Fitting a nanobody to a mixed surface on an Enterobacterales plasmid protein

The target, a plasmid protein from Enterobacterales, poses a problem of mixed chemistry. Its site spreads over helices and loops, where oily side chains lie among asparagines and charges of both signs. A binder has to cover the oily parts without stranding the polar ones.

The target sequence, possibly one domain of the protein: MKKVENSLLIMVAILILSGCKEEVKSYAWYSEHQEETYQTYKKCKEKGEGGNNCNNAYRAAVNFSNELLYPKEVSDKFTALLK

The starting nanobody: QVQLVESGGGLVQPGGSLRLSCAASGFTLSSFHNYWVRQAPGKGPEWLSHMNSDGSYIKYTDSVKGRFTISRDNAKNTLYLQMNSLKPDDTAVYYCVADTYSGEFIYYWGQGTQVTVSS

In silico complex, binder last:
């Protein structure tokens, strides 16, 4: 179920262009999907977007920047994103 | 309403000390993992210290180990960071964080408290 939900990102992009609202993913979901967190927050930051989905991605990105919890490869990547 | 409010920052000379406070309201701080994080202009966040919910586990990043001490007063619902032997590189805005690691995440970056160490 979770991994199948990631395959819907293309469908969500089409719906955004038609004015449909993107499915909001939880902080817990983003915490399990490191790459999707990175790409989602990067997009949110570039567009100046808010809302629950962007906030959840942001919160997970901040957590991944935590060198006390994650390997330096991960924490450095997200620390750079959050500059 | 859930809130974390940092205070105790200021201007200090190198080698000086400051004690930061983080008062929590609307929730019990010791039900969460607690952190201190700082961010200097043009840099990403630097996670300094971690205290787990019951206080039995404490960790520090290498740059502050031996100089900074995290503590919590559960009766006052307040987290502290004692900062000794301050260096110009410690200049930043300091934030406290409460985090559950799962489920609905309550996460506050208030306005923070500015610490400036003049060289």
């Amino acid at each position: 179920m979770k991994k199948v939900e990631n395959s819907l990102l293309i469908m969500v992009a089409i719906l955004i262009l038609s004015g449909c609202k993107e499915e909001v993913k939880s902080y817990a979901w983003y915490s399990e999907h490191q790459e999707e967190t990175y790409q989602t927050y990067k997009k949110c930051k570039e567009k100046g977007e808010g809302g629950n989905n962007c906030n959840n991605a942001y919160r997970a990105a901040v957590n991944f920047s935590n060198e006390l919890l994650y390997p330096k490869e991960v924490s450095d990547k997200f620390t750079a994103l959050l500059k | 309403q859930v809130q974390l409010v940092e205070s105790g920052g200021g201007l200090v000379q190198p080698g000086g000390s400051l004690r930061l406070s983080c008062a929590a309201s609307g929730f019990t701080l010791s039900s969460f993992h607690n952190y201190w994080v700082r961010q200097a202009p043009g840099k990403g966040p630097e996670w300094l210290s971690h205290m787990n919910s019951d206080g039995s586990y404490i960790k520090y990043t290498d740059s502050v180990k031996g100089r900074f001490t995290i503590s919590r007063d559960n009766a006052k619902n307040t987290l502290y960071l004692q900062m000794n032997s301050l260096k110009p590189d410690d200049t930043a805005v300091y934030y406290c964080v409460a985090d559950t690691y799962s489920g609905e995440f309550i996460y506050y970056w208030g306005q923070g408290t500015q610490v400036t160490v003049s060289s």

Residues are numbered sequentially along each chain, with no antibody scheme. All structures and outcomes here are computed, not measured.

At the start, the nanobody's framework lays P45 on target L82, W109 on V62, and W47 on V62, N66 and L68, while W47 and T61 hydrogen-bond to target S65 and E67. The CDR3 loop reaches target Y27, R59 and L69. Each variant is built from, and compared with, the incumbent, the best design so far. Edits always name binder residues.

How does G103Y change binding? This CDR3 glycine only grazes target A28. Predicted binding is about the same, and the incumbent stays. The tyrosine merely brushes target E32, so there seems to be room here but little for a ring to grip.

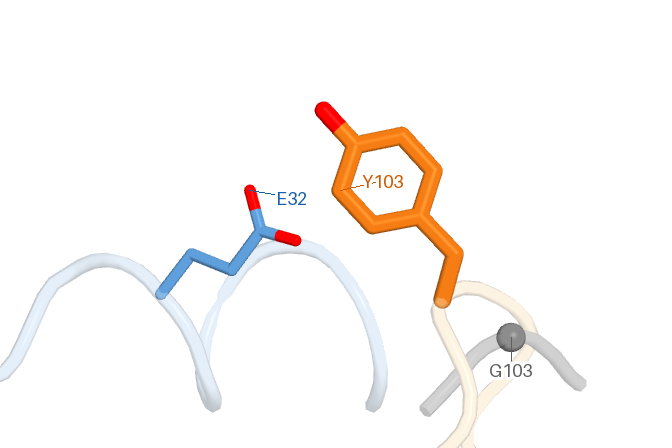
G103Y beside target E32, with the old side chain gray, the new one orange and target residues blue. In every panel, a dashed line is a polar contact in that particular model; only those that persist from model to model count as bonds in the text.

What does K59Y do to affinity? The lysine, in CDR2, rests against target L68. Predicted affinity drops sharply. The variant has no reliable pose to explain why, though lysine may suit this spot by offering the leucine a slim carbon chain and nearby target E67 a positive charge.

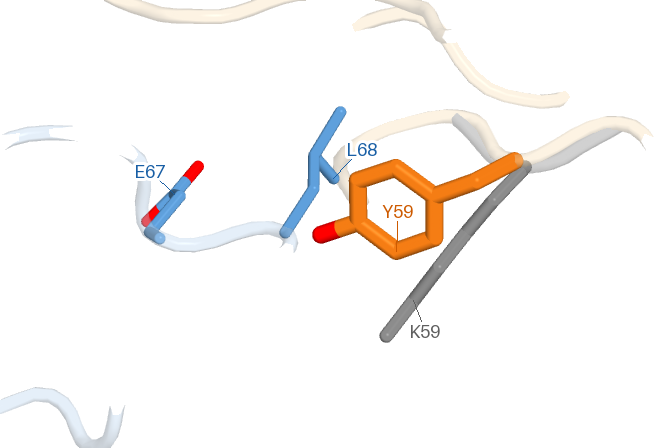
K59Y with target E67 and L68.

Does pairing K59S with F105L help or hurt? Besides the lysine on target L68, this replaces a CDR3 phenylalanine that lies on target Y27 and makes a backbone hydrogen bond with R59. It hurts predicted binding, and the placement becomes uncertain. Both side chains shrink, and either could be responsible.

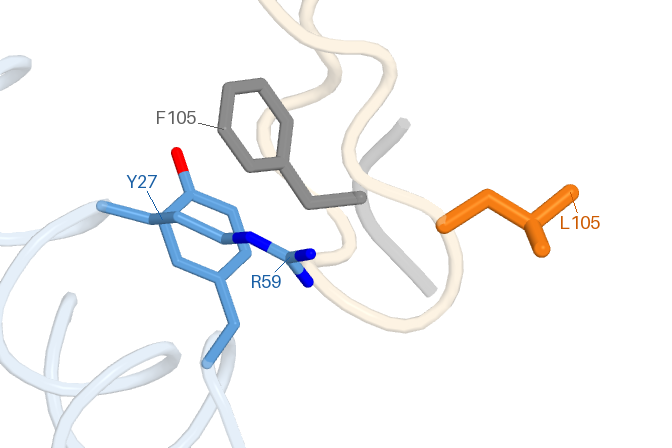
F105L with target Y27 and R59.

Is D99L with G103D an improvement or a regression? In CDR3, D99 skims target Y27 and N63, and G103 skims A28. It is a predicted regression, with no dependable pose. An acid near target E32 may be unwelcome, but the loop could equally miss its original aspartate.

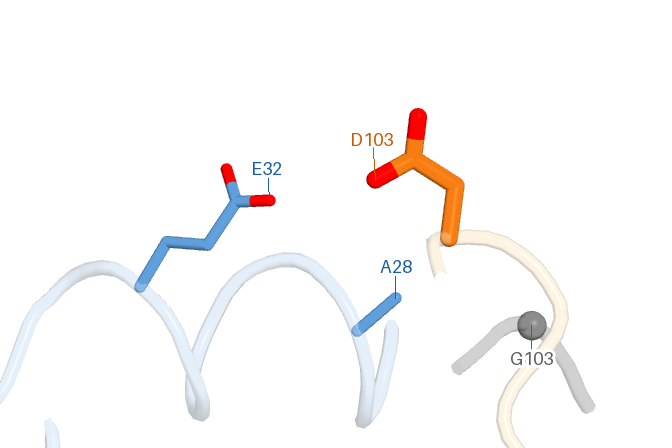
G103D with target A28 and E32.

What comes of G103S with Y107D? The glycine contributes little contact, while Y107, also in CDR3, leans on target R59. Modelled binding is impaired, and no convincing pose emerges. An aspartate could pair with the arginine in principle, but that may not repay the loss of a ring.

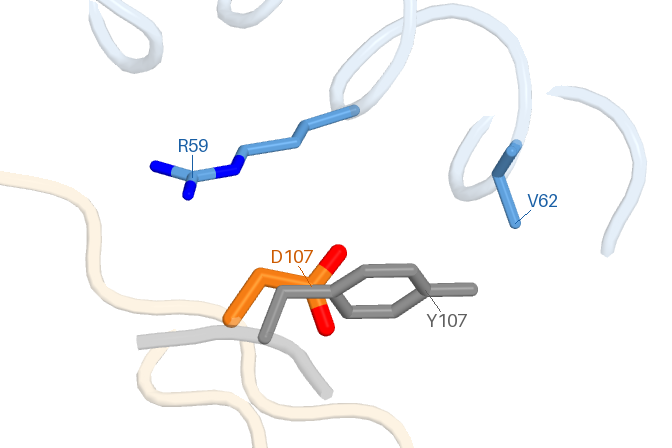
Y107D with target R59 and V62.

Where do K59R and G103L take affinity? These replace the lysine on target L68 and the glycine near A28. Predicted affinity falls, and the pose is unresolved. Arginine keeps the charge, so charge alone may not suffice at position 59, though the leucine clouds that reading.

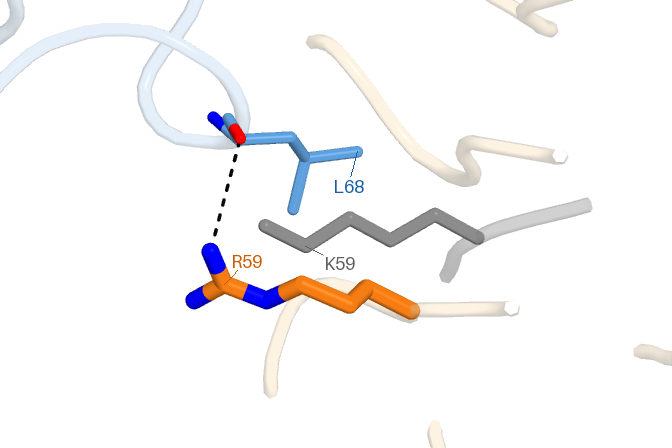
K59R with target L68.

Does Y101S help or hurt? This CDR3 tyrosine sits against target L69. Neither, by prediction. The serine finds no lasting partner and binder Y107 leaves target R59, suggesting that both contacts are dispensable in this design.

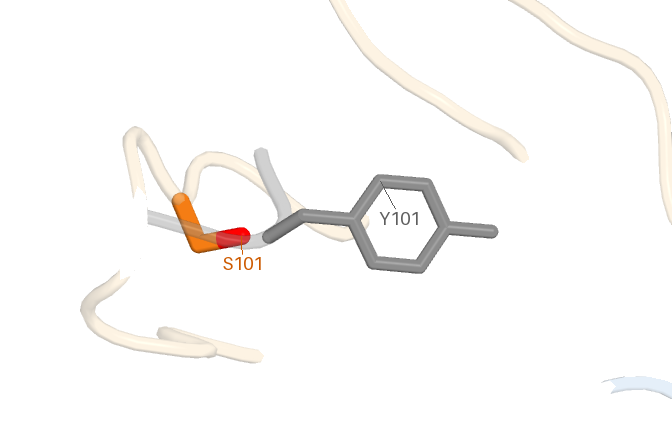
A close-up of Y101S.

Is K59D with Y101M a step forward or back? The old residues cover neighbouring target leucines, L68 and L69 respectively. It is a long step back in predicted binding, without a trustworthy pose. Since position 101 tolerated serine, suspicion falls on the aspartate, which brings negative charge near target E67. The starting design remains the incumbent.

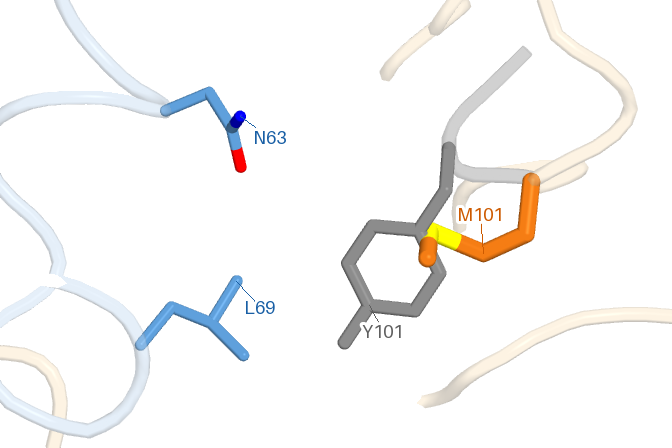
Y101M with target N63 and L69.

How does binding respond to E104I with F105H? In CDR3, E104 has no regular partner, and F105 holds target Y27 and R59. Predicted binding improves greatly, making this the new incumbent.

I104 settles against target E32, while H105 meets L69 and makes a backbone hydrogen bond with N63. Binder Y107 leaves target R59 for Y27, N63 and N66. In CDR1, Y35 now covers target N66 and L68 and hydrogen-bonds to the asparagine. Removing an acid near E32 plausibly lets the loop reseat, but the two edits share the credit.

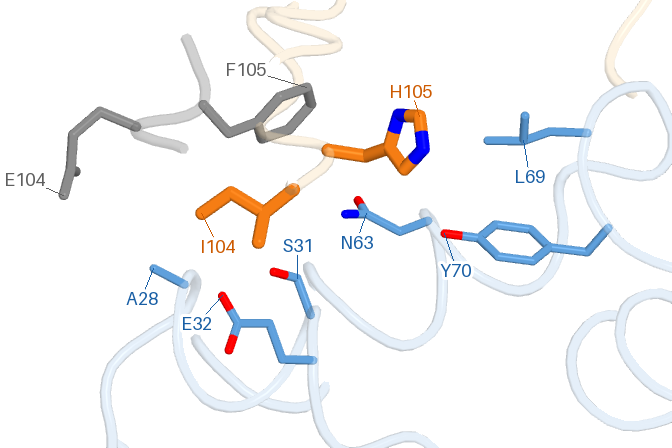
E104I and F105H with target A28, S31, E32, N63, L69 and Y70.

What do H105E and Y107I do to affinity? The histidine engages target N63 and L69, while the tyrosine lies on N63 and hydrogen-bonds with Y27 and N66. They lower predicted affinity steeply. The glutamate hardly reaches target Y27 and R59. The isoleucine still contacts Y27 and N63 but has no hydroxyl to offer, and binder Y35 loses its hold on N66 and L68. The damage seems to spread beyond the edited loop.

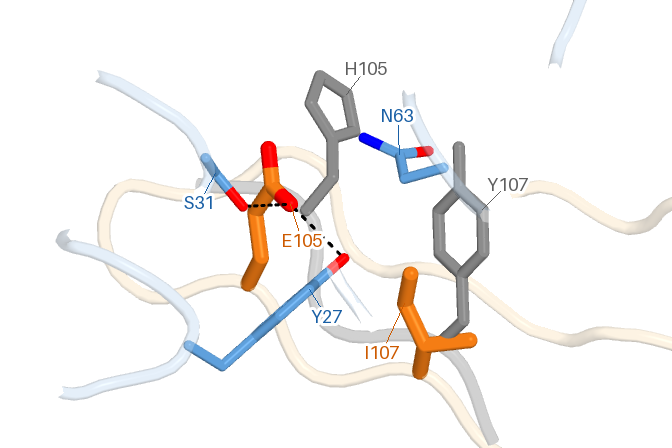
H105E and Y107I with target Y27, S31 and N63.

Does Y107D alone help or hurt? It replaces the same tyrosine spanning target Y27, N63 and N66. It hurts predicted binding badly. The aspartate forms a salt bridge with target R59 and a hydrogen bond with Y27, yet abandons both asparagines, and binder Y35 again loses its contacts. An attractive charge pair apparently cannot replace that network.

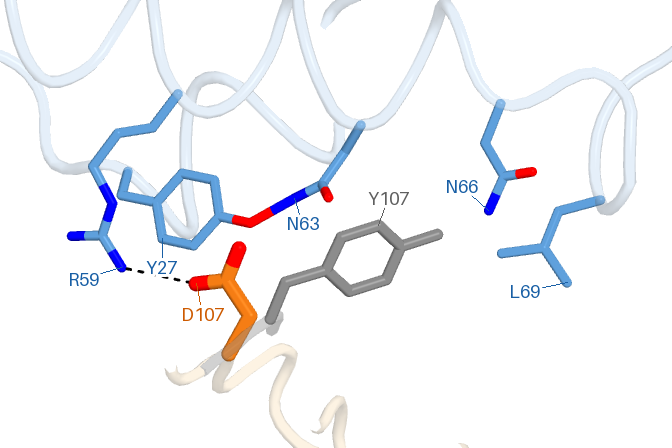
Y107D with target Y27, R59, N63, N66 and L69.

Is Y35R an improvement or a regression? The CDR1 tyrosine covers target N66 and L68 and hydrogen-bonds to the former. It is a large predicted regression, with no credible pose. A flexible, charged arginine is probably a poor substitute for a ring beside a leucine.

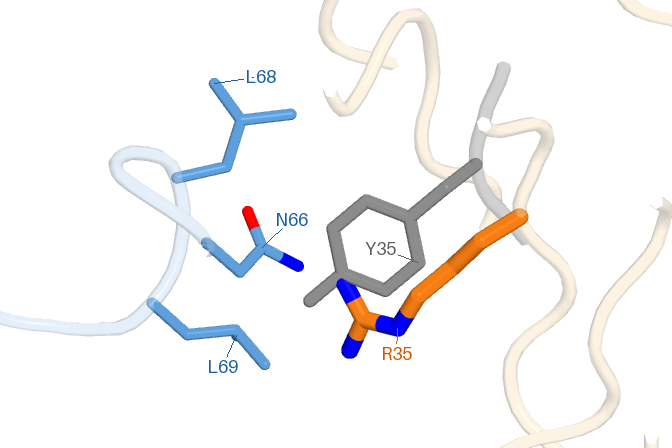
Y35R with target N66, L68 and L69.

What follows from Y101L with Y107I? The first tyrosine touches target L69, and the second Y27, N63 and N66. Computed binding is impaired. The leucine preserves its contact, but the isoleucine only brushes Y27 and N63. Binder Y35 also loses N66, and I104 loses E32. Position 107 looks the likelier cause, given the result with aspartate.

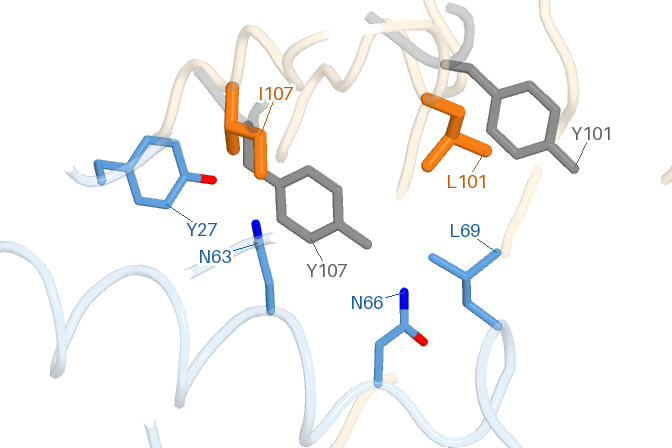
Y101L and Y107I with target Y27, N63, N66 and L69.

What does I106Y do to affinity? This CDR3 isoleucine lies against target Y27 and A28. It raises predicted affinity, and the variant becomes the incumbent. The tyrosine itself contacts only Y27, but binder I104 takes over A28, H105 closes on N63, and Y107 hydrogen-bonds to N63. In exchange, binder Y35 gives up N66 and H50 gives up L68. Contact between two aromatic rings may seat the loop better overall.

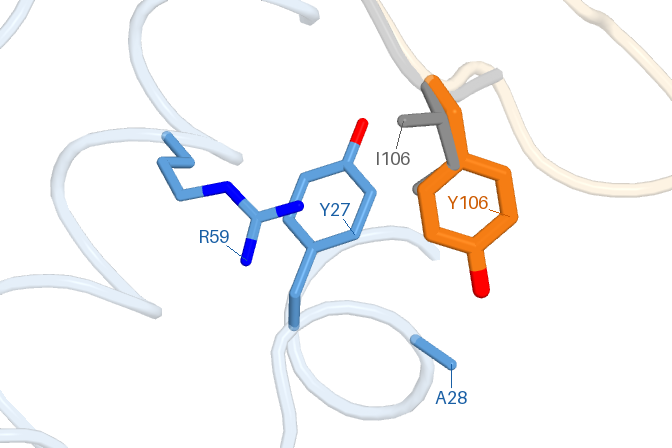
I106Y with target Y27, A28 and R59.

Does Y35D help or hurt? The tyrosine now rests only on target L68. It hurts predicted binding severely and leaves the pose in doubt. As with arginine, a charge seems ill suited to this oily patch.

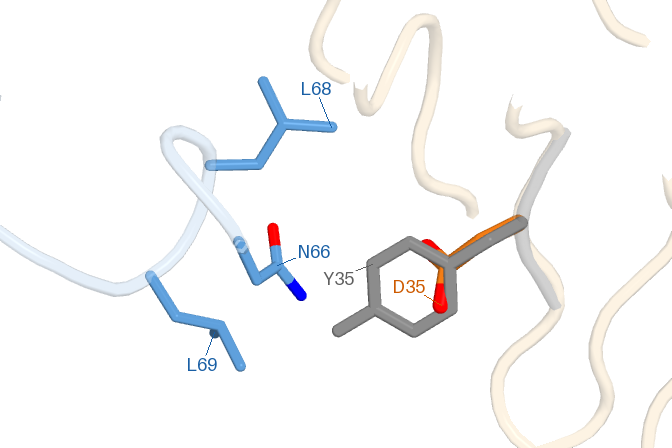
Y35D with target N66, L68 and L69.

Is I104N with Y107S a gain or a loss? The isoleucine covers target Y27 and A28, and the tyrosine both lies on and hydrogen-bonds to N63. It is a heavy predicted loss. The binder shifts, and the new residues make only glancing contacts. Binder Y35 leaves L68, while H105 trades N63 and L69 for Y27. These small polar side chains probably offer too little surface to hold the loop in place.

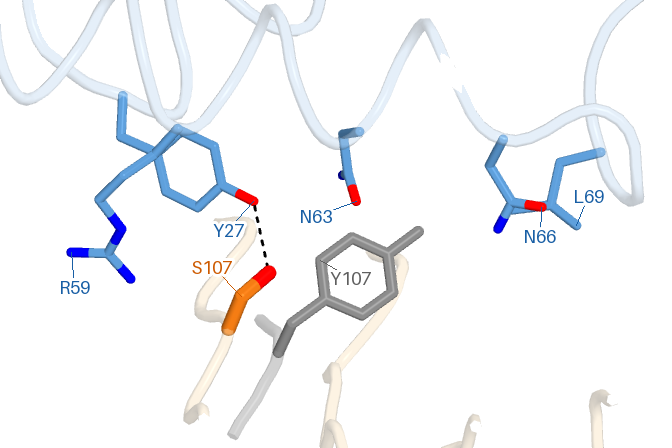
Y107S with target Y27, R59, N63, N66 and L69.

How does binding fare with Y35N and Y108H? Y35 touches target L68, whereas Y108 in CDR3 has no consistent partner. Predicted binding is much weaker. Neither new residue keeps a contact. The lost cover over L68 is the simplest explanation, hinting that even an uncharged substitute needs bulk, although Y108 could matter indirectly.

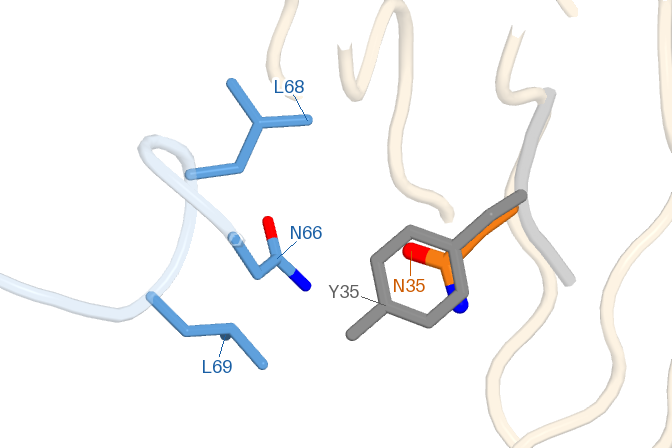
Y35N with target N66, L68 and L69.

What do Y106G and Y108N do to affinity? Y106 lies on target Y27, and Y108 makes no sustained contact. Predicted affinity falls a long way. The glycine manages a backbone hydrogen bond with Y27, but the binder moves, pulling Y35 off L68, I104 off A28 and H105 off N63. Losing two rings and adding a flexible glycine may loosen the whole loop.

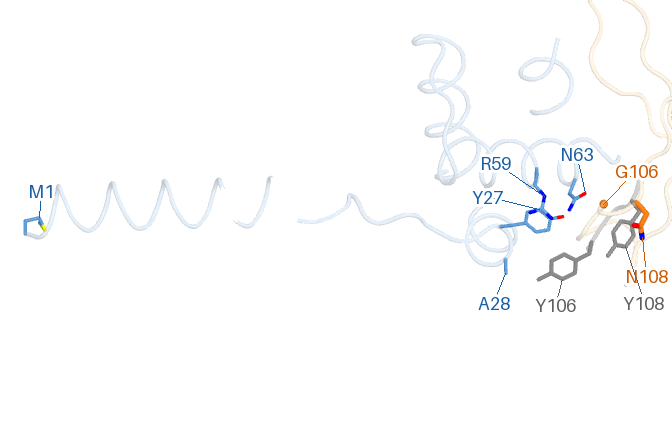
Y106G and Y108N with target M1, Y27, A28, R59 and N63.

Does Y35W with G103K help or hurt? The tyrosine sits on target L68, and the glycine has no stable contact. It helps predicted binding, and both edits are kept. The broader tryptophan spans target N66, L68 and L69, while the lysine forms a salt bridge with E32. Binder I104 adds S31 and E32, and Y101 contacts L69, though W47 releases L68 and H105 eases off N63. Both edits make chemical sense, but neither is tested alone.

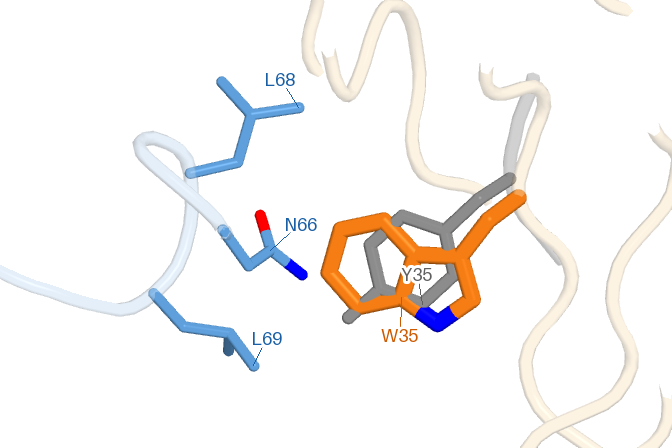
Y35W with target N66, L68 and L69.

This variant is the best overall. Carrying Y35W, G103K, E104I, F105H and I106Y, it is predicted to bind far better than the start, with a confidently modelled interface.

Its sequence: QVQLVESGGGLVQPGGSLRLSCAASGFTLSSFHNWWVRQAPGKGPEWLSHMNSDGSYIKYTDSVKGRFTISRDNAKNTLYLQMNSLKPDDTAVYYCVADTYSKIHYYYWGQGTQVTVSS

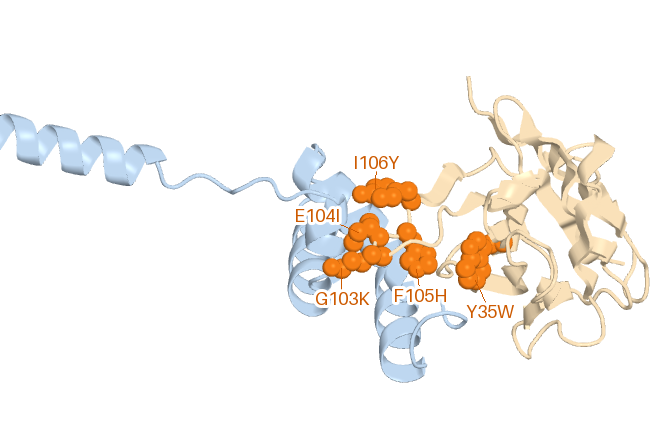
The final complex, with the target pale blue, the binder pale orange and side chains that differ from the start as orange spheres.

The predictions favor a large aromatic at binder position 35, over target N66, L68 and L69, and a run of substantial side chains in CDR3. There, I104 covers target Y27, A28, S31 and E32, H105 reaches Y27 and L69, Y106 meets Y27, and Y107 supplies surface and a hydrogen bond to N63. Lysine suits position 59 beside target L68, and probably position 103 opposite E32. The evidence for 103, 104 and 105 comes from paired edits, while position 101 looks comparatively forgiving. Framework residues P45, W47, T61 and W109 contact the target in both the first and final designs, but are never varied.

The same predictions argue against charged or small residues at 35, replacing K59, and stripping bulk from 104, 106 or 107. They also warn against trading Y107 for a salt bridge to target R59. On this surface, charge pairing appears most useful when it adds to close packing and leaves the aromatic contacts in place.